# Mutating a minibinder against Vibrio RfaH

The target was this sequence from the Vibrio transcription and translation regulator RfaH: MKRWFLIYCKRHEQKRAYQNLTNQKVECFYPKILVSSFSDGKAKKSEVPICPSYMFVRFDDEHGKMFSAIRSTRGVVDFIRFGSYPKEVPAALILALKSICSHEGASIEGENEGLEKHSLYSYCDKLGTIVKENNVEHREMMFVRMLSESRC

The starting design was a 66-residue minibinder: SEEAEFDRVAKNLEEAFRVIGNEEGLKGLERFVKAVKKEAEEKGEDPFDVFMRRFVSSKNPFRAAQ

Co-folded model of the target and the binder:
């Protein structure tokens, strides 16, 4: 059964980690937002990652090799843990992210199944608050805290 | 009340979509919220239950302006 996890990326290597994991056929994504800026007398919009230090990965570890393979991928530091085991990311949180934000990478298979009603709108509300935070370090801290409080 | 809390969450999401500059998503969200509130009133149902039901039945719930 495929499950979602969060990994921490090396400084400035989120896109490299994404490319390397995708080349290994690991489903991964990271959410982006549009940021308006003023350049050359014009308003310009660009997409920037909400959490440039982190990435979501989805895999089935049925044969016990995927955690090690992903951890050893260039650009990846390690999985995020709040105890001894990597934290599983709830599907409701992934779906809320993909609904609110633009994103690099995509998968919709199985994301709507087994959802708890309270979880989805609660994550939508929390994510709404997080994306309004301008300071990227604060945004990442709010995001990690939200994940640490989540239940699957 | 459930209606008051739903209105607060909806407003939070609308502000978020404005901040991130997602105008198409904002239009979709506004339509989605309106439909949820209408159905919840008609059926005497918790708007969050209606929200969830409509959300999972839609491929792109906040980008539904097609």
């Amino acid at each position: 059964m495929k499950r979602w996890f969060l990994i921490y990326c090396k400084r400035h290597e989120q896109k490299r980690a994404y490319q390397n994991l995708t080349n290994q056929k690991v489903e991964c994504f990271y959410p982006k937002i549009l940021v308006s800026s003023f350049s050359d007398g014009k308003a310009k919009k660009s997409e920037v990652p909400i959490c440039p230090s982190y990435m979501f990965v989805r895999f089935d570890d049925e044969h016990g090799k995927m955690f090690s393979a992903i951890r050893s991928t260039r650009g990846v530091v390690d999985f995020i843990r709040f105890g001894s085991y990597p934290k599983e990311v709830p599907a409701a949180l992934i779906l809320a992210l993909k609904s609110i934000c633009s994103h690099e990478g995509a998968s919709i298979e199985g994301e709507n199944e087994g959802l708890e009603k309270h979880s989805l709108y609660s994550y939508c509300d929390k994510l709404g608050t997080i994306v309004k935070e301008n300071n990227v370090e604060h945004r990442e801290m709010m995001f990690v805290r939200m994940l640490s409080e989540s239940r699957c | 009340s459930e209606e008051a809390e739903f209105d607060r969450v909806a407003k939070n999401l609308e502000e978020a979509f404005r901040v991130i500059g997602n105008e198409e998503g904002l239009k979709g969200l506004e339509r989605f919220v309106k439909a949820v509130k209408k159905e919840a009133e008609e059926k005497g149902e918790d708007p969050f239950d209606v929200f969830m039901r409509r959300f999972v039945s839609s491929k792109n719930p906040f980008r539904a302006a097609q």

The binder's first and third helices lay against a largely helical surface of the target. That site included hydrophobic Leu95, Ile100, Leu120, Tyr121 and Val131, charged Lys117, Asp125 and Lys132, and neighbouring strands and loops.

All structures and outcomes here came from computer prediction, and none was tested experimentally. Each round mutated the parent, meaning the best binder so far.

## Round 1

The Val19Lys, Phe48Val and Met52Val variant was examined for binding, and the prediction was a gain over the parent. Lys19, on helix 1, kept its contact with the target's Lys132 and added a hydrogen bond to Asn134. On helix 3, the smaller valines still met the target's Tyr121 and Lys117, though position 52 gave up Leu115 and Leu120. All three were carried forward, their individual contributions unknown.

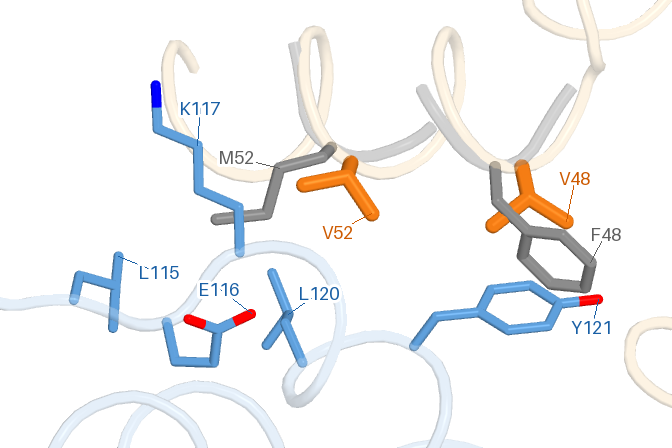
Met52Val and Phe48Val near Leu115, Lys117, Leu120 and Tyr121, with old side chains gray, new ones orange and target residues blue. Dashes in these pictures mark polar contacts in a single prediction; the text goes by what most predictions agree on, which may be fewer bonds.

## Round 2

Relative to the parent, Glu15Gln, Glu23Asp and Arg63Lys made the predicted interaction neither stronger nor weaker. Gln15 replaced a salt bridge to the target's Lys132 with a hydrogen bond, suggesting that this charge was dispensable. The other two positions had little or no contact. The parent stayed.

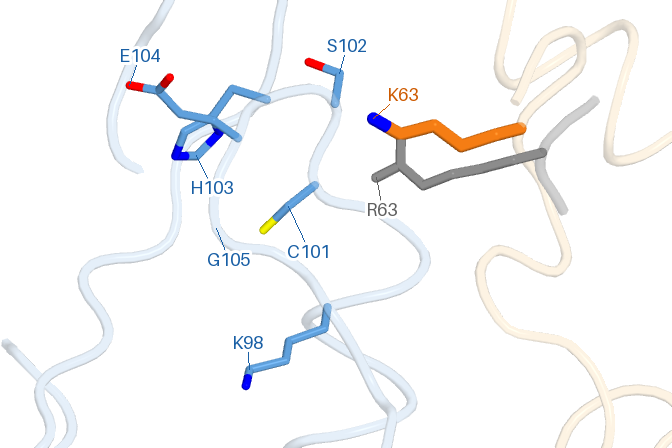
Arg63Lys near the target's Ser102, His103 and Glu104.

## Round 3

The Glu5Ala, Asn12Asp and Leu13Phe variant was dropped, with far worse predicted binding. It could not be placed reliably on the target. Asn12 had hydrogen-bonded to the target's Asp125, Thr129 and Lys132. Aspartate would lose the amide donor and could repel Asp125, although the bulkier Phe13 may also have contributed.

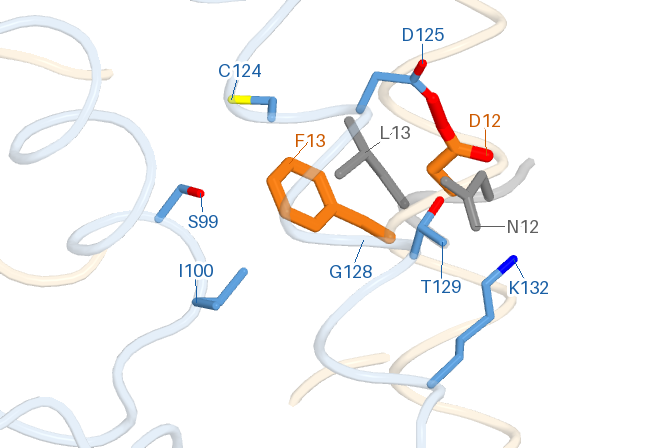
Asn12Asp and Leu13Phe near the target's Cys124, Asp125, Thr129 and Lys132.

## Round 4

With Arg8Lys, Asn22Asp and Lys59Phe, modelled engagement of the target waned, so the parent stayed. Lys8 kept the positive charge but lost the salt bridge to the target's Asp125, perhaps lacking arginine's reach. Loop positions 22 and 59 only grazed the target before and after.

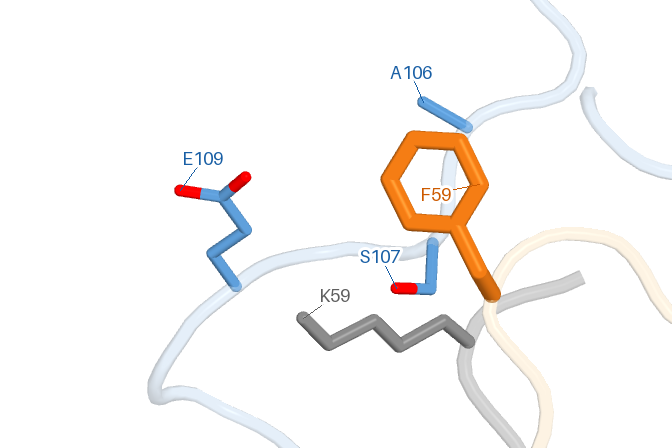
Lys59Phe near the target's Ala106, Ser107 and Glu109.

## Round 5

With Val9Leu, Glu23Lys and Phe51Pro, predicted binding weakened sharply, and no trustworthy complex emerged. Val9 had rested on the target's Tyr121 and Asp125, and Phe51 on Tyr121 and Cys124. Proline was a likely culprit, since it removed the ring and tends to break helices.

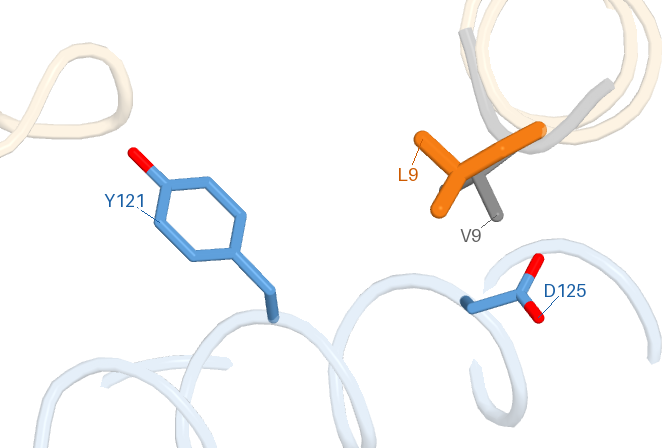
Val9Leu near the target's Tyr121 and Asp125.

## Round 6

Introducing Ile20Arg brought a predicted improvement in binding. At the end of helix 1, arginine preserved isoleucine's packing against the target's Ile33 and Val131 and added Leu34. It also hydrogen-bonded to Asn134 and the backbones of Val131 and Glu133. A greasy stem with a polar tip apparently suited this spot, despite the target's nearby Arg139. This variant became the parent.

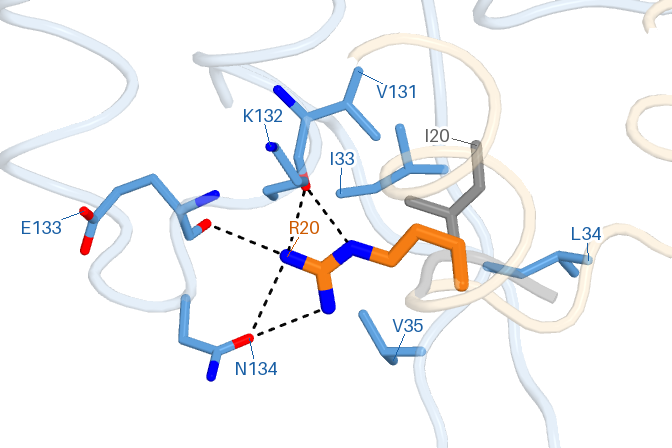
Ile20Arg near the target's Ile33, Leu34, Val131, Glu133 and Asn134.

## Round 7

For Glu3Arg, Glu15Asp and Val56Leu, the binding prediction was parity with the parent, which stayed. The shorter Asp15 lost the salt bridge to the target's Lys132. On helix 3, position 56 traded the target's Asn112 and Leu115 for Leu120, while position 3 remained out of contact.

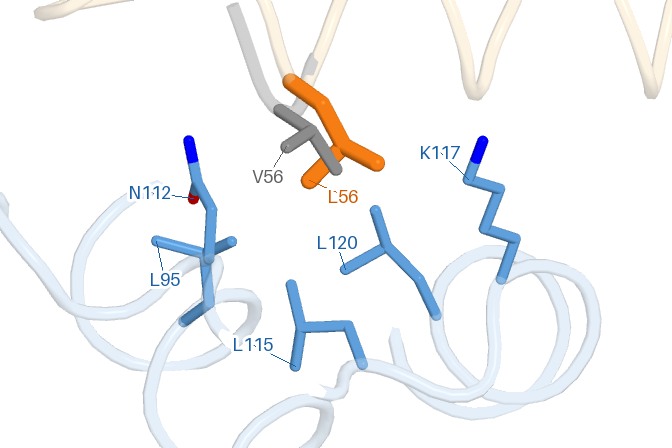
Val56Leu near the target's Asn112, Leu115 and Leu120.

## Round 8

Compared with the parent, Leu29Ala, Val56Leu and Asn60Tyr made the predicted interaction stronger. This time Leu56 reached the target's Leu115, Lys117 and Leu120. Tyr60 laid its ring against the target's loop at Ala106 and Ser107, where asparagine had made no lasting contact. Position 29 stayed off the interface. The added packing plausibly helped, but no mutation was isolated, and all three were carried forward.

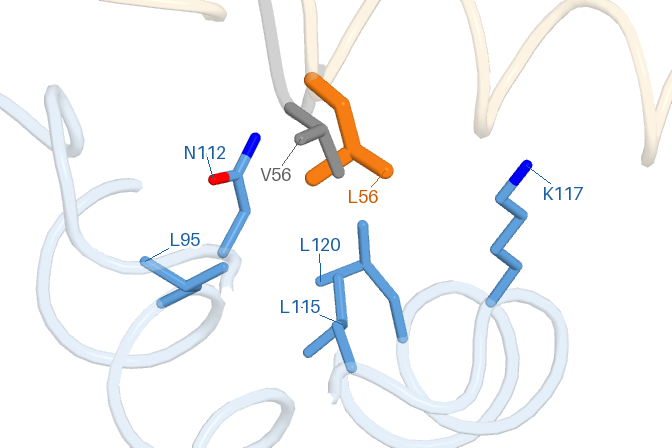
Val56Leu near the target's Leu115, Lys117 and Leu120.

## Round 9

The Val9Lys, Val52Asp and Pro61Val variant was discarded, as it was predicted to bind far worse. Its position on the target was uncertain. Charges replaced valines that had packed against the target's Tyr121, Asp125 and Lys117, which may have carried a desolvation cost. Losing Pro61 could also have loosened the binder loop beside the target's Ser99 and Ile108.

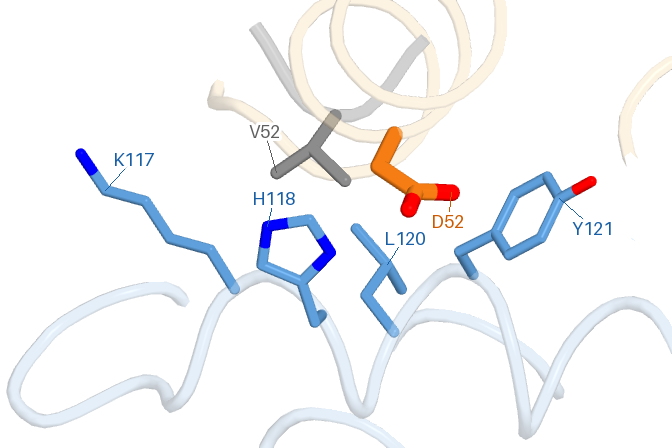
Val52Asp, overlaid on the parent's pose, near the target's Lys117, His118 and Tyr121.

## Round 10

After Lys19Trp, Phe51Val and Tyr60Gly, computed engagement fell steeply, leaving no dependable pose. Two rings were gone: Phe51 from the target's Tyr121 and Cys124, and Tyr60 from Ala106 and Ser107. Either loss could have mattered, as could tryptophan's bulk beside the target's Lys132.

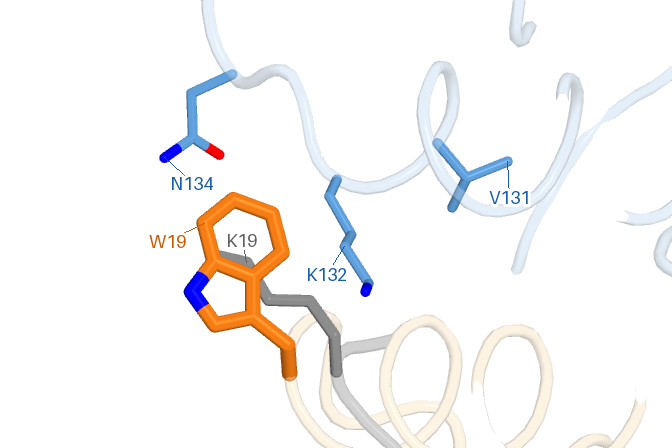
Lys19Trp near the target's Val131, Lys132 and Asn134.

## Round 11

With Glu23Trp, Phe51Ser and Lys59His, predicted binding weakened greatly, and the binder found no convincing placement. Glu23 had been peripheral, and Lys59's hydrogen bond to the target's Ile108 came from its backbone. Suspicion therefore fell on small, polar Ser51, in line with the other variants that lacked an aromatic ring there.

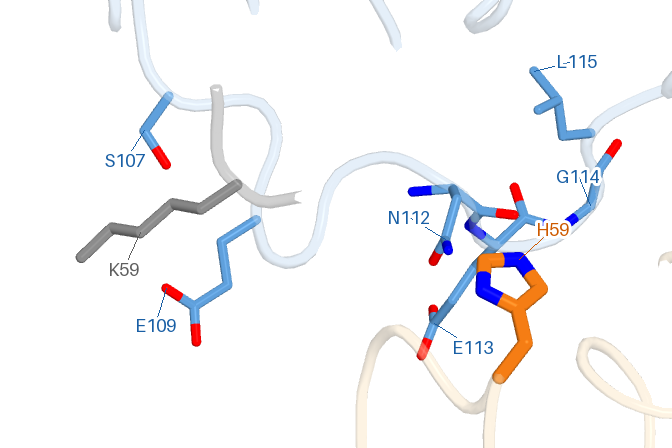
Lys59His, overlaid on the parent's pose, near the target's Ser107 and Glu109.

## Round 12

Introducing Arg8Asn, Phe17Leu and Phe55Leu gave a steep decline in predicted binding. The complex was too uncertain to interpret. In the parent, Arg8 had paired with the target's Asp125, Phe17 had covered Ile100, and Phe55 had nestled among Leu95, Ser99, Ile108 and Leu120. Asparagine lacked the charge, and the leucines may have underfilled those spaces.

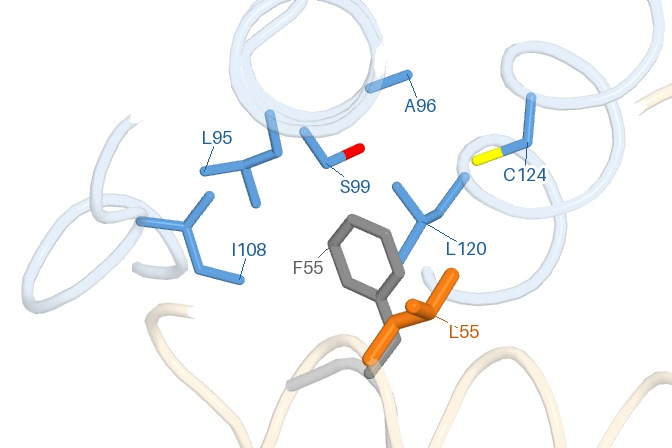
Phe55Leu, overlaid on the parent's pose, near the target's Leu95, Ser99, Ile108 and Leu120.

## Round 13

For Glu5Lys, Gly21Ser and Gly25Leu, the predicted result was a large loss against the parent. Lys5 removed a like-charge pairing with the target's Asp125, Ser21 switched from Lys45 to Ser36, and Leu25 reached Ile100. However, the binder's Leu13 lost the target's Ile100, and Arg20 and Asn22 lost Leu34. Replacing the glycines may have strained the turn, as the contacts alone hardly explained so large a drop.

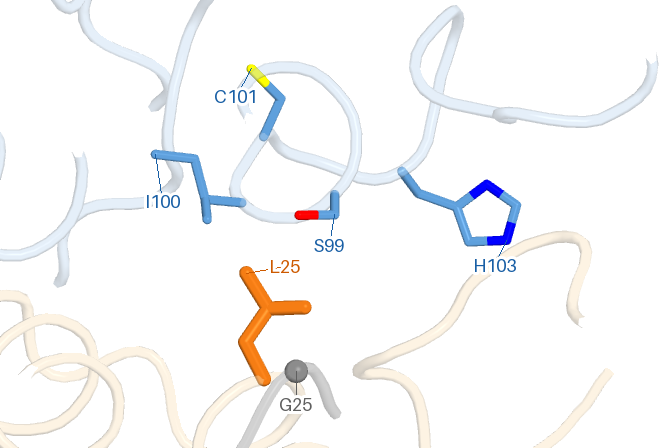
Gly25Leu near the target's Ser99, Ile100 and Cys101.

## Round 14

Relative to the parent, Val48Thr left the modelled interaction about as strong, and it was not adopted. Threonine, similar in shape to valine, held on to the target's Tyr121 but lost His118. This helix 3 position seemed to tolerate some polarity.

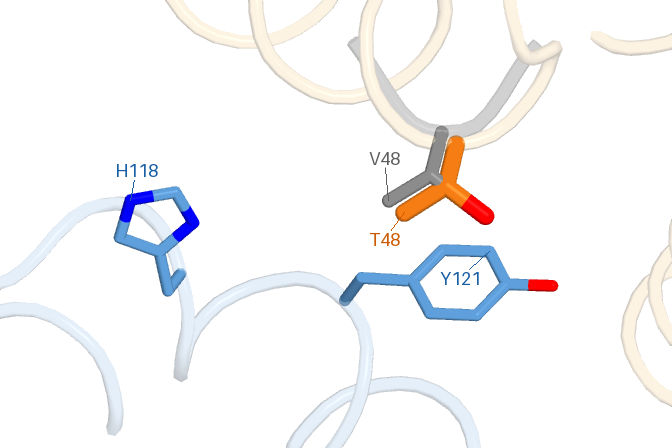
Val48Thr near the target's His118 and Tyr121.

## Round 15

The Val52Ile variant offered no predicted gain or loss, so valine stayed. The longer side chain added the target's His118 to its Lys117 contact, while the binder's Val48 lost His118. One contact may simply have replaced another.

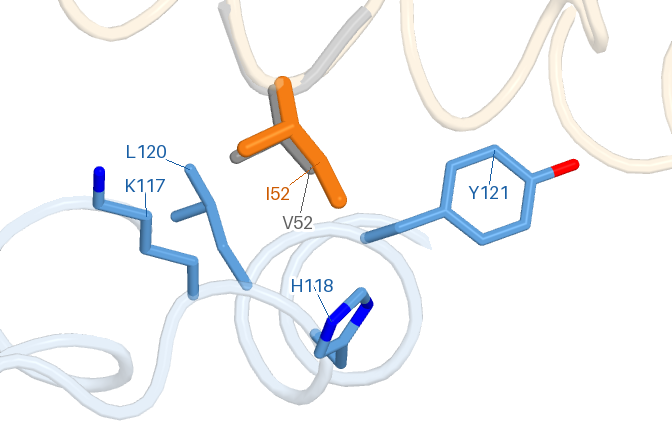
Val52Ile near the target's Lys117 and His118.

## Round 16

With Lys27Ala, Phe55Ser and Phe62Trp, predicted engagement fell markedly. Ser55 only brushed the target's Leu95 and Leu120, probably leaving a hollow where the ring had been. Trp62 gained a hydrogen bond to the target's Ser99 but lost Ile100, and position 27 made no contact. The parent stayed.

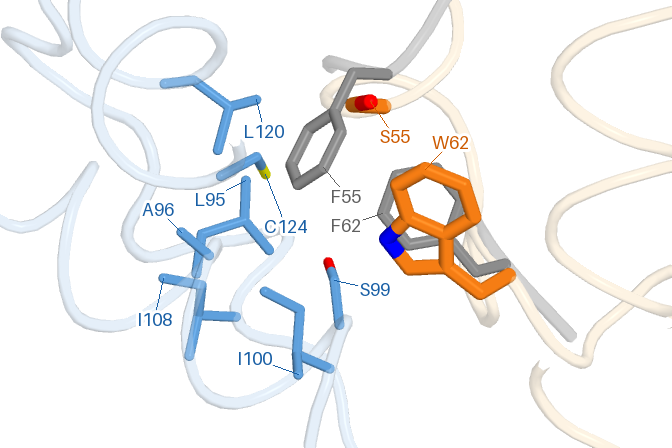
Phe55Ser and Phe62Trp near the target's Leu95, Ser99, Ile100 and Leu120.

## Round 17

With Glu15Trp, Arg20Trp and Glu24Ser, modelled binding weakened. Trp20 still packed against the target's Ile33 and Val131 but lost the hydrogen bonds to Glu133 and Asn134. Trp15 gave up the Lys132 salt bridge, and position 24 remained uninvolved. Since earlier variants had tolerated losing that bridge, replacing Arg20 seemed the likelier cause.

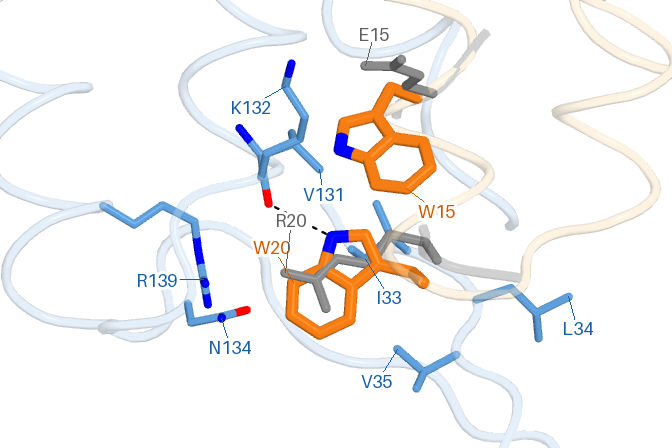
Arg20Trp and Glu15Trp near the target's Ile33, Val131, Lys132 and Asn134.

## Round 18

Introducing Phe51Trp produced no real shift in predicted binding, and it was not kept. The larger ring retained the target's Tyr121 and Cys124 and added Leu120, while the binder's Phe62 lost Ile100. Either aromatic appeared to fit.

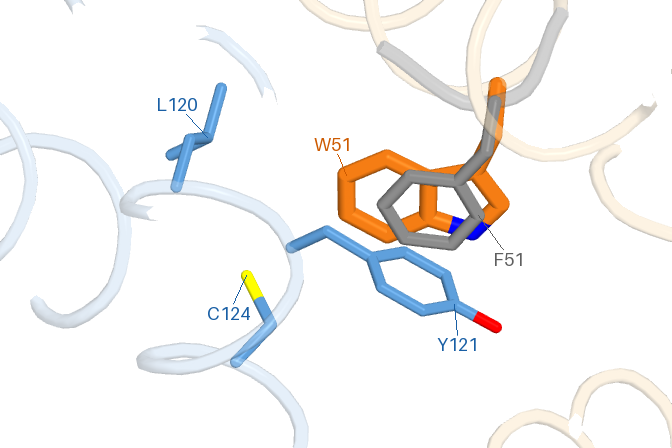
Phe51Trp near the target's Leu120, Tyr121 and Cys124.

## What the predictions favored

The best design came from round 8 and was predicted to bind far better than the start, with a confidently modelled interface. It carried Val19Lys, Ile20Arg, Leu29Ala, Phe48Val, Met52Val, Val56Leu and Asn60Tyr.

Its sequence was: SEEAEFDRVAKNLEEAFRKRGNEEGLKGAERFVKAVKKEAEEKGEDPVDVFVRRFLSSKYPFRAAQ

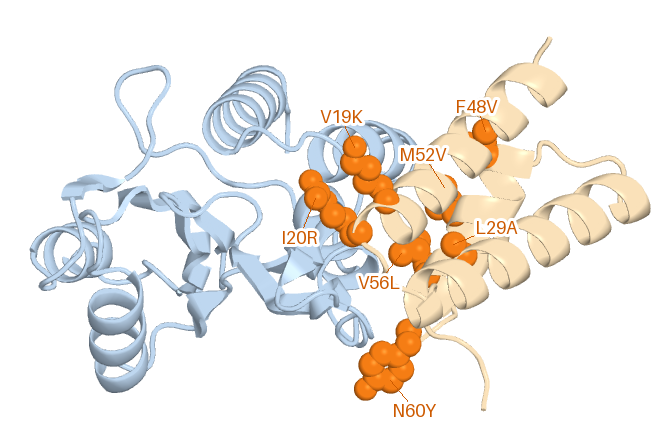
The final complex, with the target pale blue, the binder pale orange and side chains that differ from the start as orange spheres.

The predictions favored a hydrophobic centre: Phe or Trp at binder position 51 against the target's Tyr121 and Cys124, and Phe55 against Leu95 and Leu120. Around it, Val or Thr served at binder position 48 and Val or Ile at 52, with Leu56 and Tyr60 extending the packing.

Along helix 1, they favored Arg8 and Asn12 facing the target's Asp125, with Val9, Leu13 and Phe17 supplying nonpolar contact. Arg20, which combined packing with hydrogen bonds around the target's Val131 to Asn134, was the only gain traced to a single mutation. Binder position 15 was more forgiving.

The changes to avoid, all inferred from combined mutations, were shrinking the central aromatics, putting charges at binder positions 9, 12 or 52, and replacing the glycines around the turn after helix 1.